# Designing a minibinder against an IclR family protein

The target is an IclR family transcriptional regulator domain-containing protein from Fusobacteriaceae, and the sequence used here may be a single domain of it. Its binding site consists mainly of strands and loops, with a small helical portion.

Target sequence: MKALYIYLEELSLKFKETFKVSVFDKNKIRVIASVESNDYYKITVPENAIFPLHAGAASKILICQLTEKKLNSLLPETLPKYTENTITSRDILKKELFKVNIKKIAFDNMEHSNTISAVAIPIYDKNNKIIAALSCPFFSNNTNESHINEIIIAMKDISEKISTTLINMSF

Starting minibinder, 83 residues long: MTKKEKEIKKFVNENLTQFTPEQRKALLELALELAKKGLAEFKIRKDKKGREYKALMLELRPDPEEGPIYIYFQSKIYLEDLN

Folding the sequences together gives this model.
């Protein structure tokens, strides 16, 4: 667990953003580690925070490989609306998840909160199964595409170290 | 406007100057809305060096059964530097 925080702190310091790792645990999206930015304004996500399955970048990463049967058992046909951007149709969500599983990058475009967007990538085990999501929430109006692209590259560059840490830990 | 809402407006105008006027207006509207629900509070926080600062905390909880997300806006001045 301490090594995980070191990797998240490296990302947070470099980009001045919050970074977190989430898992799919007991049919819920749970944050297992979070490091807030060291900036004058920051997003803070408590450890053990639970996120909705259908609204969130990490959520989409963690459920994008679930079977249709499993998705139908977890989600009603009509999904709770949090913002005008929330995906409220299970069928539309399944199409989004298909794209996420191809691209291995997920975005939350103000789907959970009108002020916060996010980007996430999968963390794999040795069998190429998704075991966690590494994500970066950010203020929607205070960033640009170049900054986000650099974050994605850096998250991918550190993802194998995070995977090794998670495989060797009890959480 | 309540005393707390006047404090929030003053804080946003004085401390969030790196945001555009449009961004500050949107943040203020959100903060005032949350304040009416008891989800906006001032807090004293410490940085890694132990220096204290005032922060505006907004609690986002779109679903009551899910954990909150907090947004903190830090004042530009540490408490130790005030006269």
């Amino acid at each position: 667990m301490k090594a995980l925080y070191i990797y998240l702190e490296e990302l947070s310091l470099k980009f001045k953003e919050t970074f977190k790792v989430s898992v799919f645990d007991k049919n819920k999206i749970r944050v297992i580690a979070s490091v807030e930015s060291n900036d004058y304004y920051k997003i803070t996500v408590p450890e053990n925070a639970i996120f909705p399955l259908h609204a969130g970048a990490a959520s989409k990463i963690l459920i994008c490989q679930l079977t249709e049967k499993k998705l139908n058992s977890l989600l009603p046909e009509t999904l709770p609306k949090y913002t005008e951007n929330t995906i409220t149709s299970r069928d539309i969500l399944k199409k989004e998840l298909f794209k996420v599983n191809i691209k291995k990058i997920a975005f939350d475009n103000m789907e959970h909160s009108n002020t916060i967007s996010a980007v996430a990538i999968p963390i794999y085990d040795k069998n190429n199964k998704i075991i966690a999501a590494l994500s970066c929430p950010f203020f929607s109006n205070n960033t640009n595409e170049s900054h986000i692209n650099e974050i994605i590259i850096a998250m991918k560059d550190i993802s194998e170290k995070i995977s090794t840490t998670l495989i060797n830990m009890s959480f | 406007m309540t005393k707390k809402e006047k404090e929030i407006k003053k804080f946003v105008n004085e401390n969030l100057t790196q945001f555009t006027p449009e961004q500050r207006k949107a943040l203020l509207e959100l903060a005032l809305e949350l304040a009416k629900k008891g989800l906006a509070e001032f807090k004293i926080r410490k940085d890694k060096k132990g220096r204290e600062y005032k922060a505006l905390m907004l609690e986002l909880r779109p679903d009551p059964e899910e954990g909150p997300i907090y947004i903190y806006f830090q004042s530009k001045i540490y408490l130790e530097d005030l006269n």

The site includes the target strand from Tyr41 to Thr44, the loops on either side of it, and a neighboring surface around Thr115, Ile116 and Phe139. All structures and binding outcomes here are computed, not measured. Each step edits the best design so far, called the reference.

## The paired strands and a nearby salt bridge

True or false: the Q74P variant is predicted to bind the target less tightly than the reference does?

True, its predicted binding is weaker. Gln74, in the binder's third strand, rests against target Tyr40 and shares a backbone hydrogen bond with it. Proline has no amide hydrogen and restricts the backbone, so it may disturb the pairing between the two proteins. The variant cannot be placed reliably on the target, so its contacts are unknown. Gln74 stays.

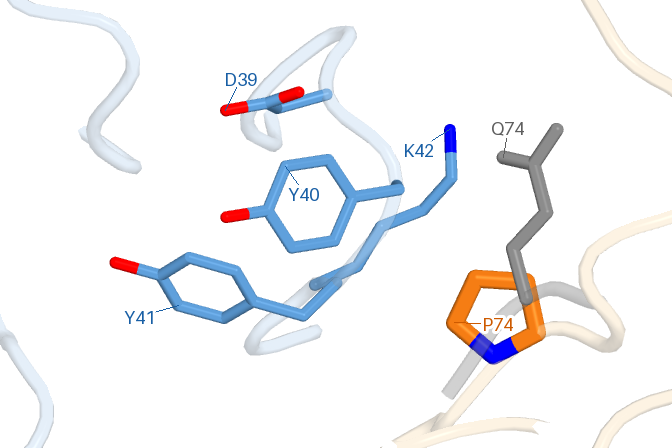
Q74P near target Asp39, Tyr40, Tyr41 and Lys42, with the old side chain in gray, the new one in orange and target residues in blue. Throughout, dashed lines are the polar contacts of just the one model drawn; only those that persist from model to model count as bonds in the text.

True or false: relative to the reference, R45P would be expected to favor binding?

False; it is predicted to disfavor binding strongly. Arg45, in the binder's first strand, forms a salt bridge with target Glu36, although it also lies near the positive charge of target Lys42. Proline cannot make that bridge and suits strands poorly. Either could matter, but the variant's position on the target is too uncertain to tell. The edit is dropped.

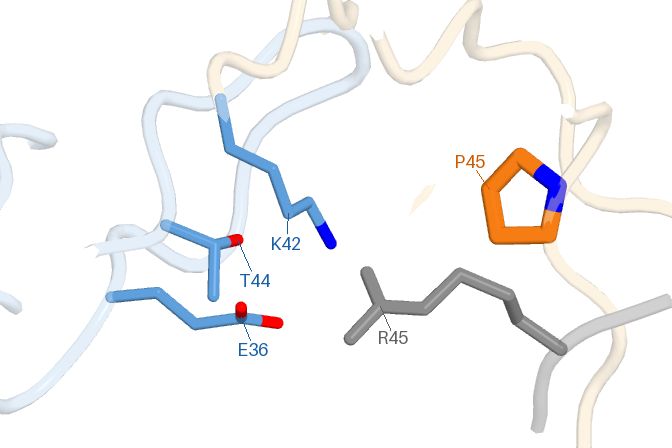
R45P, with the variant laid onto the earlier design's pose, near target Glu36, Lys42 and Thr44.

Do you think I71V and F73P together push the predicted affinity up or down?

Down, by a large margin. Both positions lie in the binder's third strand, where Ile71 sits against target Ile116 and Phe139, and Phe73 against target Tyr41. No trustworthy arrangement emerges for the variant. A proline within the pairing strand is a natural suspect, but the shorter valine may also contribute. Neither edit is kept.

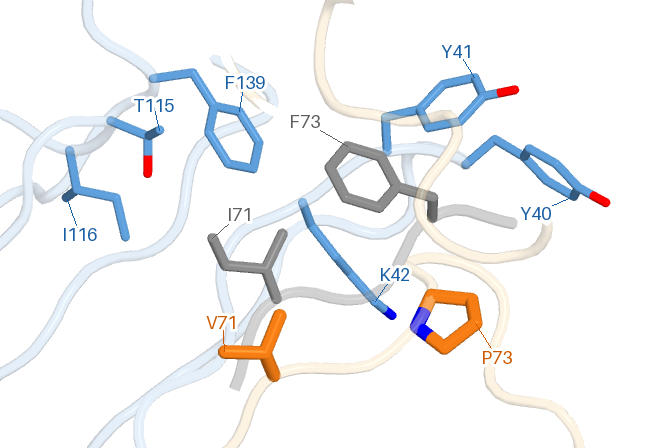
I71V and F73P with target residues including Tyr41, Ile116 and Phe139.

## The third strand and the loop leading into it

True or false: a variant carrying E66K and G67R binds less tightly than the reference in the prediction?

False; predicted binding is roughly equal. In the reference's loop, Glu66 touches target Pro52 and Gly67 shares a backbone hydrogen bond with target Ile50. Afterward, Lys66 only grazes target Ile50, and Arg67 lies against target Pro46.

Contacts shift elsewhere too. The binder loses the Arg45 salt bridge and some packing against target Tyr82 and Phe51, while gaining packing against target Tyr40, Ser113 and Thr115. These changes may offset one another. The reference is unchanged.

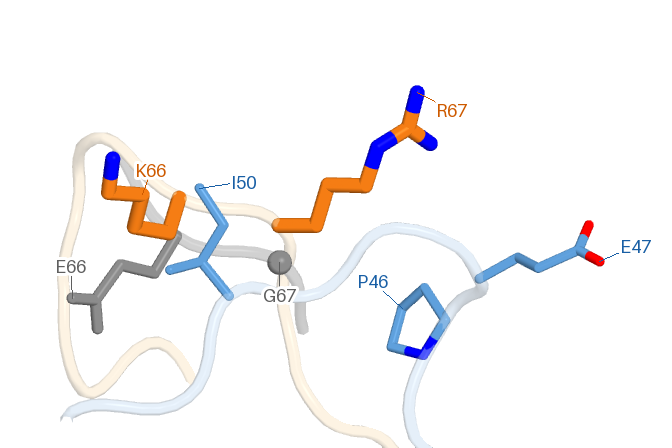
E66K and G67R, with the old binder laid onto the new pose, near target Pro46, Glu47 and Ile50.

True or false: compared with the reference, I71L would favor binding in the model?

False; modelled binding is essentially unaffected. Leucine at this third-strand position keeps the contacts with target Ile116 and Phe139 and also reaches target Ile43. The two side chains are hydrophobic and equal in size, and this patch seems to accept either shape. Ile71 stays.

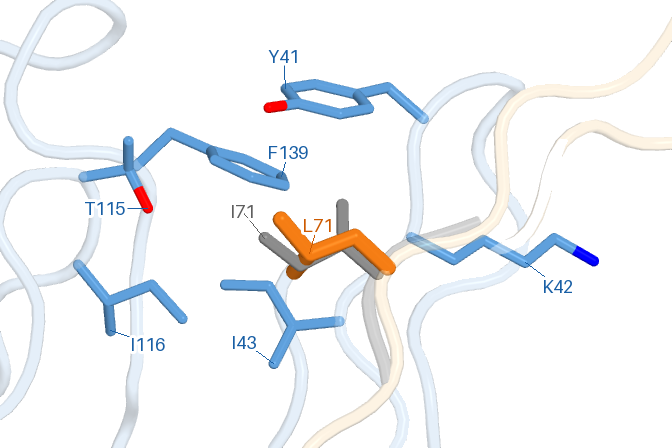
I71L among target residues including Ile43, Ile116 and Phe139.

In your opinion, does I69M combined with F73A raise or lower the computed affinity?

Neither, it seems. In the binder's third strand, Met69 meets target Phe51 as isoleucine does. Ala73 gives up most of the phenylalanine's contact with target Tyr41, while binder Lys76 gains contact with target Tyr40. A large ring at position 73 thus appears dispensable in this combination, which suggests that the setback with I71V and F73P involves more than losing that ring. Neither edit is carried forward.

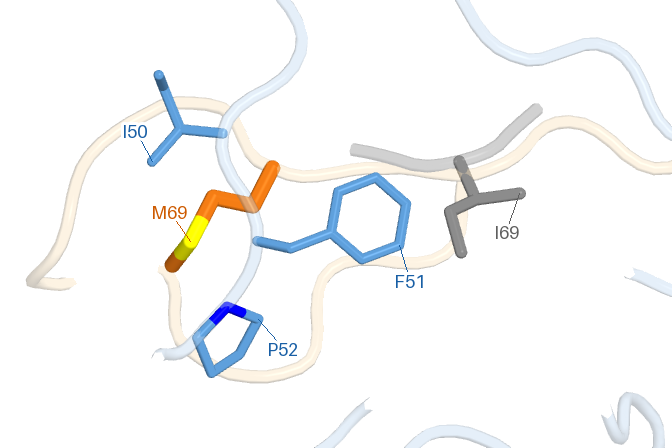
I69M, with the old binder laid onto the new pose, beside target Ile50, Phe51 and Pro52.

## The second helix and the hydrophobic patches

True or false: the variant with L30E and E66F is expected to bind less tightly than the reference?

False; it is predicted to bind far more tightly, and it becomes the reference. In the binder's second helix, Glu30 keeps leucine's contact with target Thr115 and adds a hydrogen bond to it. In the binder's loop, Phe66 spreads across target Ile50, Phe51 and Pro52, where glutamate reaches only Pro52. Binder Gln74 also gains a hydrogen bond to target Lys42.

An aromatic ring plausibly suits that nonpolar patch better than a carboxylate, and threonine offers a partner for a polar group. Because the edits arrive together, neither can take sole credit.

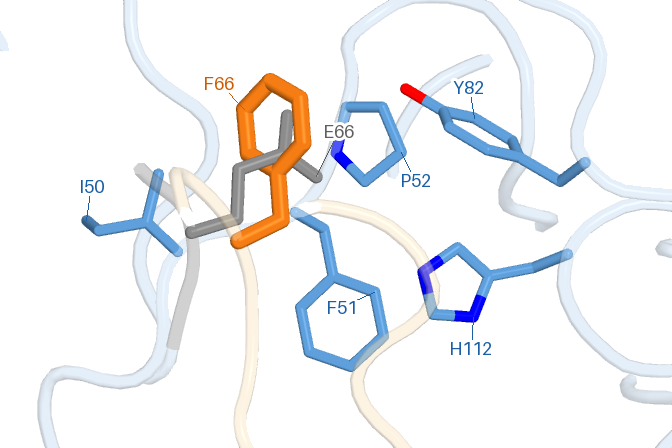
E66F with target Ile50, Phe51, Pro52, Tyr82 and His112.

True or false: relative to this new reference, I71S is predicted to favor binding?

False; it weakens predicted binding. Here binder Ile71 nestles among target Tyr41, Ile116 and Phe139, whereas serine merely brushes the target strand from Tyr41 to Thr44. New contacts with target Asn141 and Asn142 elsewhere do not make up the difference. Since leucine is tolerated earlier, the position probably needs hydrophobic bulk more than one exact shape. Ile71 is retained.

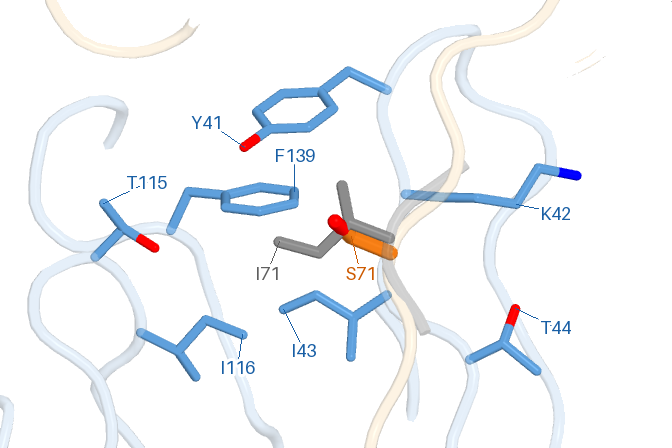
I71S beside the target strand from Tyr41 to Thr44 and target Thr115, Ile116 and Phe139.

Which way would you expect A26E and E30Q together to move the affinity?

Up, according to the prediction, and both edits join the reference. Both lie in the binder's second helix. Ala26 has no consistent contact with the target, and Glu26 only just reaches target Asn141. Gln30 makes faint contact with target Thr115 in this model, in place of glutamate's hydrogen bond and packing. These contacts do not explain the gain, and the two edits cannot be separated.

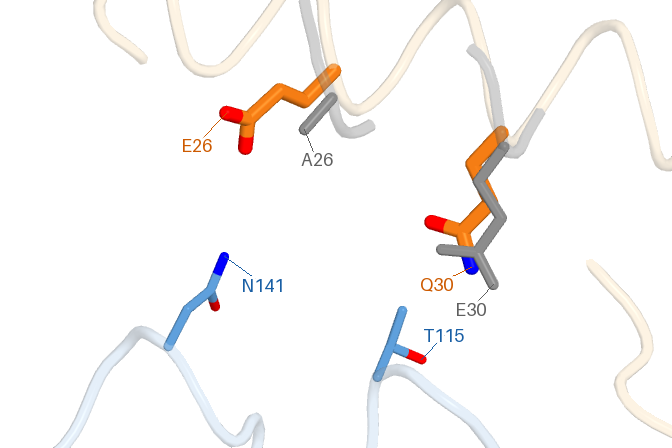
A26E and E30Q near target Thr115 and Asn141.

## The loops flanking the third strand

True or false: the K76R variant has weaker computed binding than the reference?

False; its computed binding is tighter, and it becomes the reference. In the binder loop after the third strand, lysine and arginine both lean on target Tyr40. Arginine keeps the positive charge but spreads it over a flat guanidinium group, which may sit better against an aromatic ring. That is an inference, since the contact partner is the same.

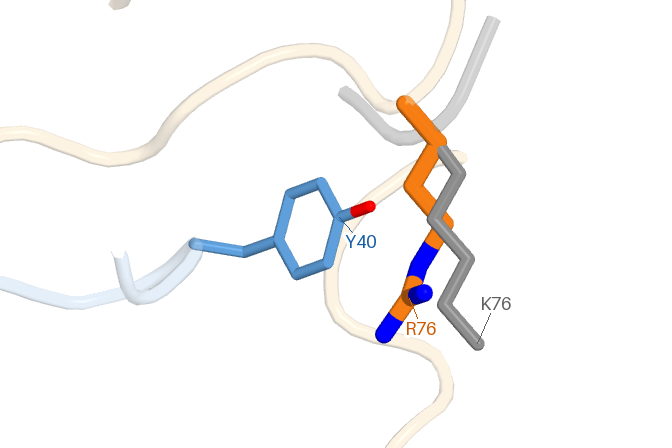
K76R beside target Tyr40.

True or false: G67R, made alone on the current reference, would be expected to favor binding?

False; predicted binding falls sharply. Binder Gly67 shares a backbone hydrogen bond with target Ile50, whereas arginine bonds to the backbone of target Glu47. Binder Pro68 also loses its contact with target Pro46.

The same edit makes little difference earlier alongside E66K, so its cost depends on context. Perhaps glycine permits a loop shape that matters more once Phe66 is its neighbor. Gly67 stays.

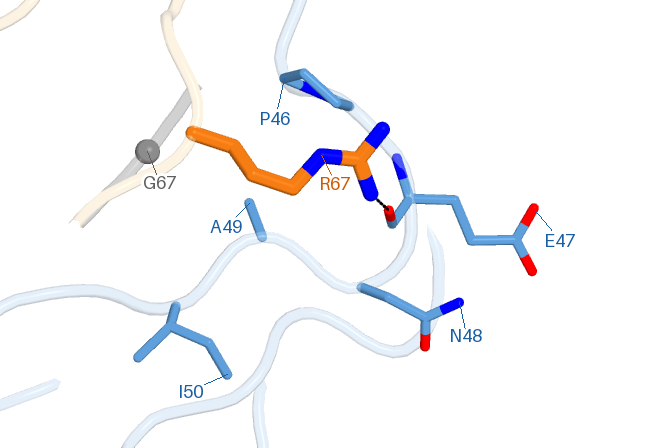
G67R along the target loop from Pro46 to Ile50.

Would you say P68E pushes the modelled affinity up or down?

Down, and steeply. Pro68 in the binder's loop sits against target Pro46, while glutamate only skims target Thr44, Val45 and Pro46. Proline probably provides both a compact nonpolar surface and a restraint on the loop, and a flexible, charged side chain is a poor substitute in either role. The edit is discarded.

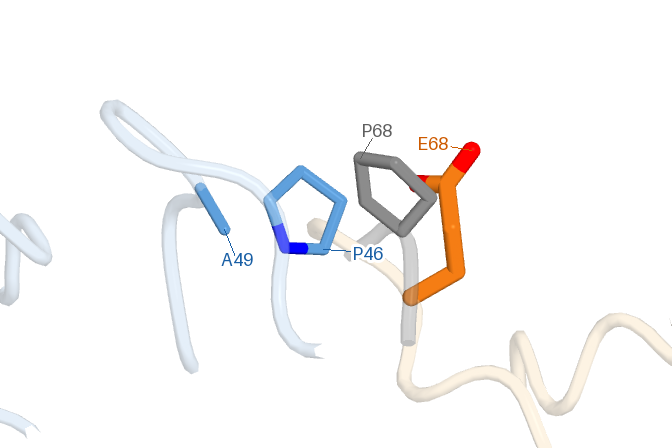
P68E near target Pro46 and Ala49.

## Side chains across the binder's strands

True or false: the L60K variant is predicted to hold the target less tightly than the reference does?

True, predicted binding is much weaker. Leu60, in the binder's second strand, contacts target Ile116. Lysine gives this up and makes only glancing contact with target Ser113 and Thr115. A hydrogen bond from binder Gln30 to target Thr115, present in the current reference's model, also disappears. A charged group is probably unwelcome at this hydrophobic spot, and Leu60 remains.

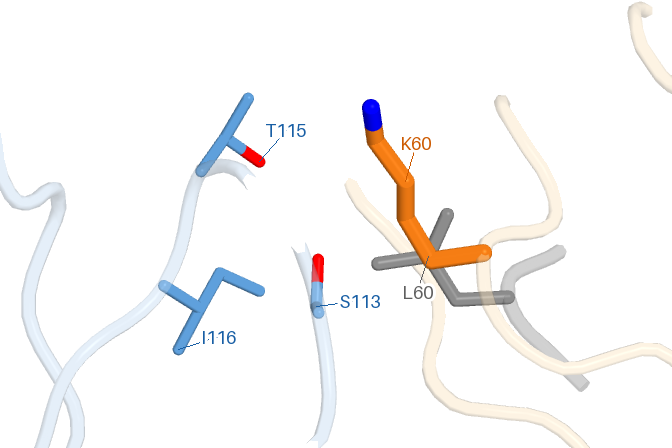
L60K with target Ser113, Thr115 and Ile116.

True or false: relative to the reference, Y70R would improve computed binding?

False; computed binding is far worse. Tyr70, in the binder's third strand, pairs its backbone with target Thr44 and lies against target Pro46. Arginine keeps the pairing and adds hydrogen bonding to Thr44, but loses the Pro46 contact.

Elsewhere, the binder gains contacts with target Thr115 and Asn141. However, its Leu27 leaves target Tyr41, its Lys48 loses a salt bridge with target Glu9, and its Gln74 loses the hydrogen bond to target Lys42. Aromatic rings fit well against proline, so removing the ring may underlie the decline. Tyr70 is kept.

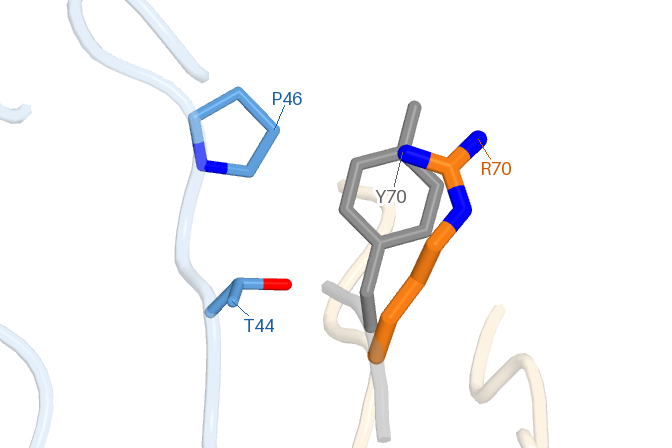
Y70R beside target Thr44 and Pro46.

What is your view of Y70E together with R76I: does predicted affinity rise or fall?

It falls a long way. Binder Glu70 preserves the backbone bond with target Thr44 but, like arginine, misses target Pro46. Binder Ile76 still touches target Tyr40, though without a guanidinium group. The binder gains a hydrogen bond from its Asp63 to target Tyr82, but loses the Leu27 packing and the Gln30 hydrogen bond.

The result fits a need for the ring at position 70, although R76I may share responsibility. Neither edit is adopted.

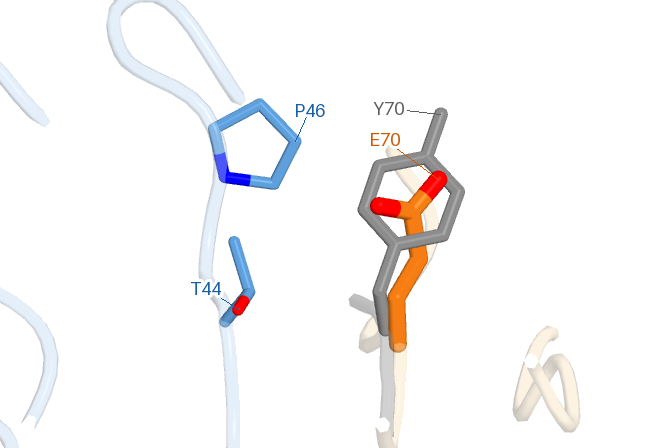
Y70E beside target Thr44 and Pro46.

True or false: the R45M variant is modelled as binding less tightly than the reference?

True, and the predicted loss is large. Methionine in the binder's first strand cannot form the salt bridge with target Glu36, and it scarcely reaches target Lys42. Binder Gln74 loses its hydrogen bond to that lysine, and added contacts with target Asn141 and Ile116 do not compensate.

Methionine, unlike proline, is comfortable in a strand, yet both replacements fare badly. This points to the salt bridge being worth more than any relief from repulsion by target Lys42. Arg45 stays.

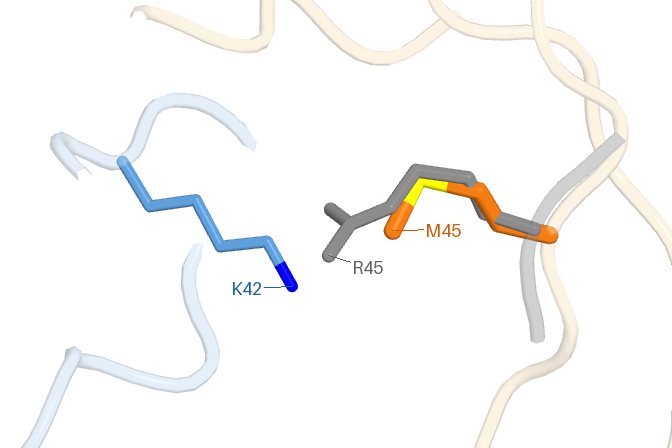
R45M, with the old binder laid onto the new pose, near target Lys42.

## The whole interface

The best design overall is the reference established by K76R. It differs from the start by A26E, L30Q, E66F and K76R, is predicted to bind far better, and has a confidently modelled interface.

Final sequence: MTKKEKEIKKFVNENLTQFTPEQRKELLEQALELAKKGLAEFKIRKDKKGREYKALMLELRPDPEFGPIYIYFQSRIYLEDLN

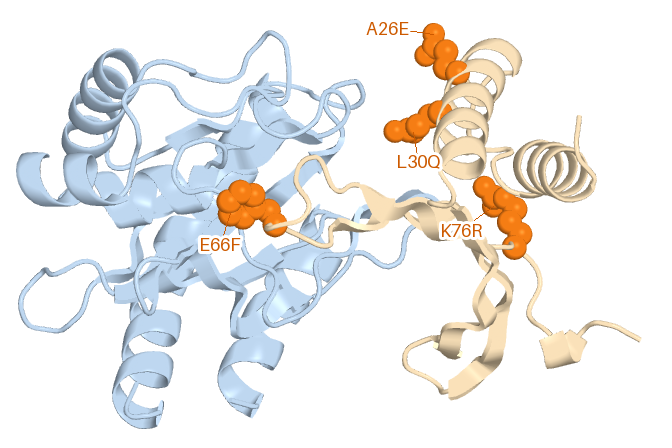
The whole final complex, with the target in pale blue, the binder in pale orange and side chains that differ from the start as orange spheres.

The predictions favor a binder strand whose positions 70, 72 and 74 pair through the backbone with target Thr44, Lys42 and Tyr40. Around it, they favor tyrosine at binder position 70 against target Pro46, isoleucine or leucine at 71 near target Phe139, and leucine at 60 against target Ile116. Binder positions 69 and 73 seem more forgiving, accepting methionine and alanine together.

In the binder's loop, the favored combination is Phe66 over target Ile50, Phe51 and Pro52, followed by Gly67 for backbone hydrogen bonding and Pro68 for nonpolar contact. Arginine is preferred at binder position 45, opposite target Glu36, and at 76, against target Tyr40. Glu26 and Gln30 are favored as a pair in the binder's helix, for reasons that remain unclear.

The predictions argue against putting proline into the binder's strands, placing small polar or charged side chains at its hydrophobic contacts, and giving up the salt bridge to target Glu36.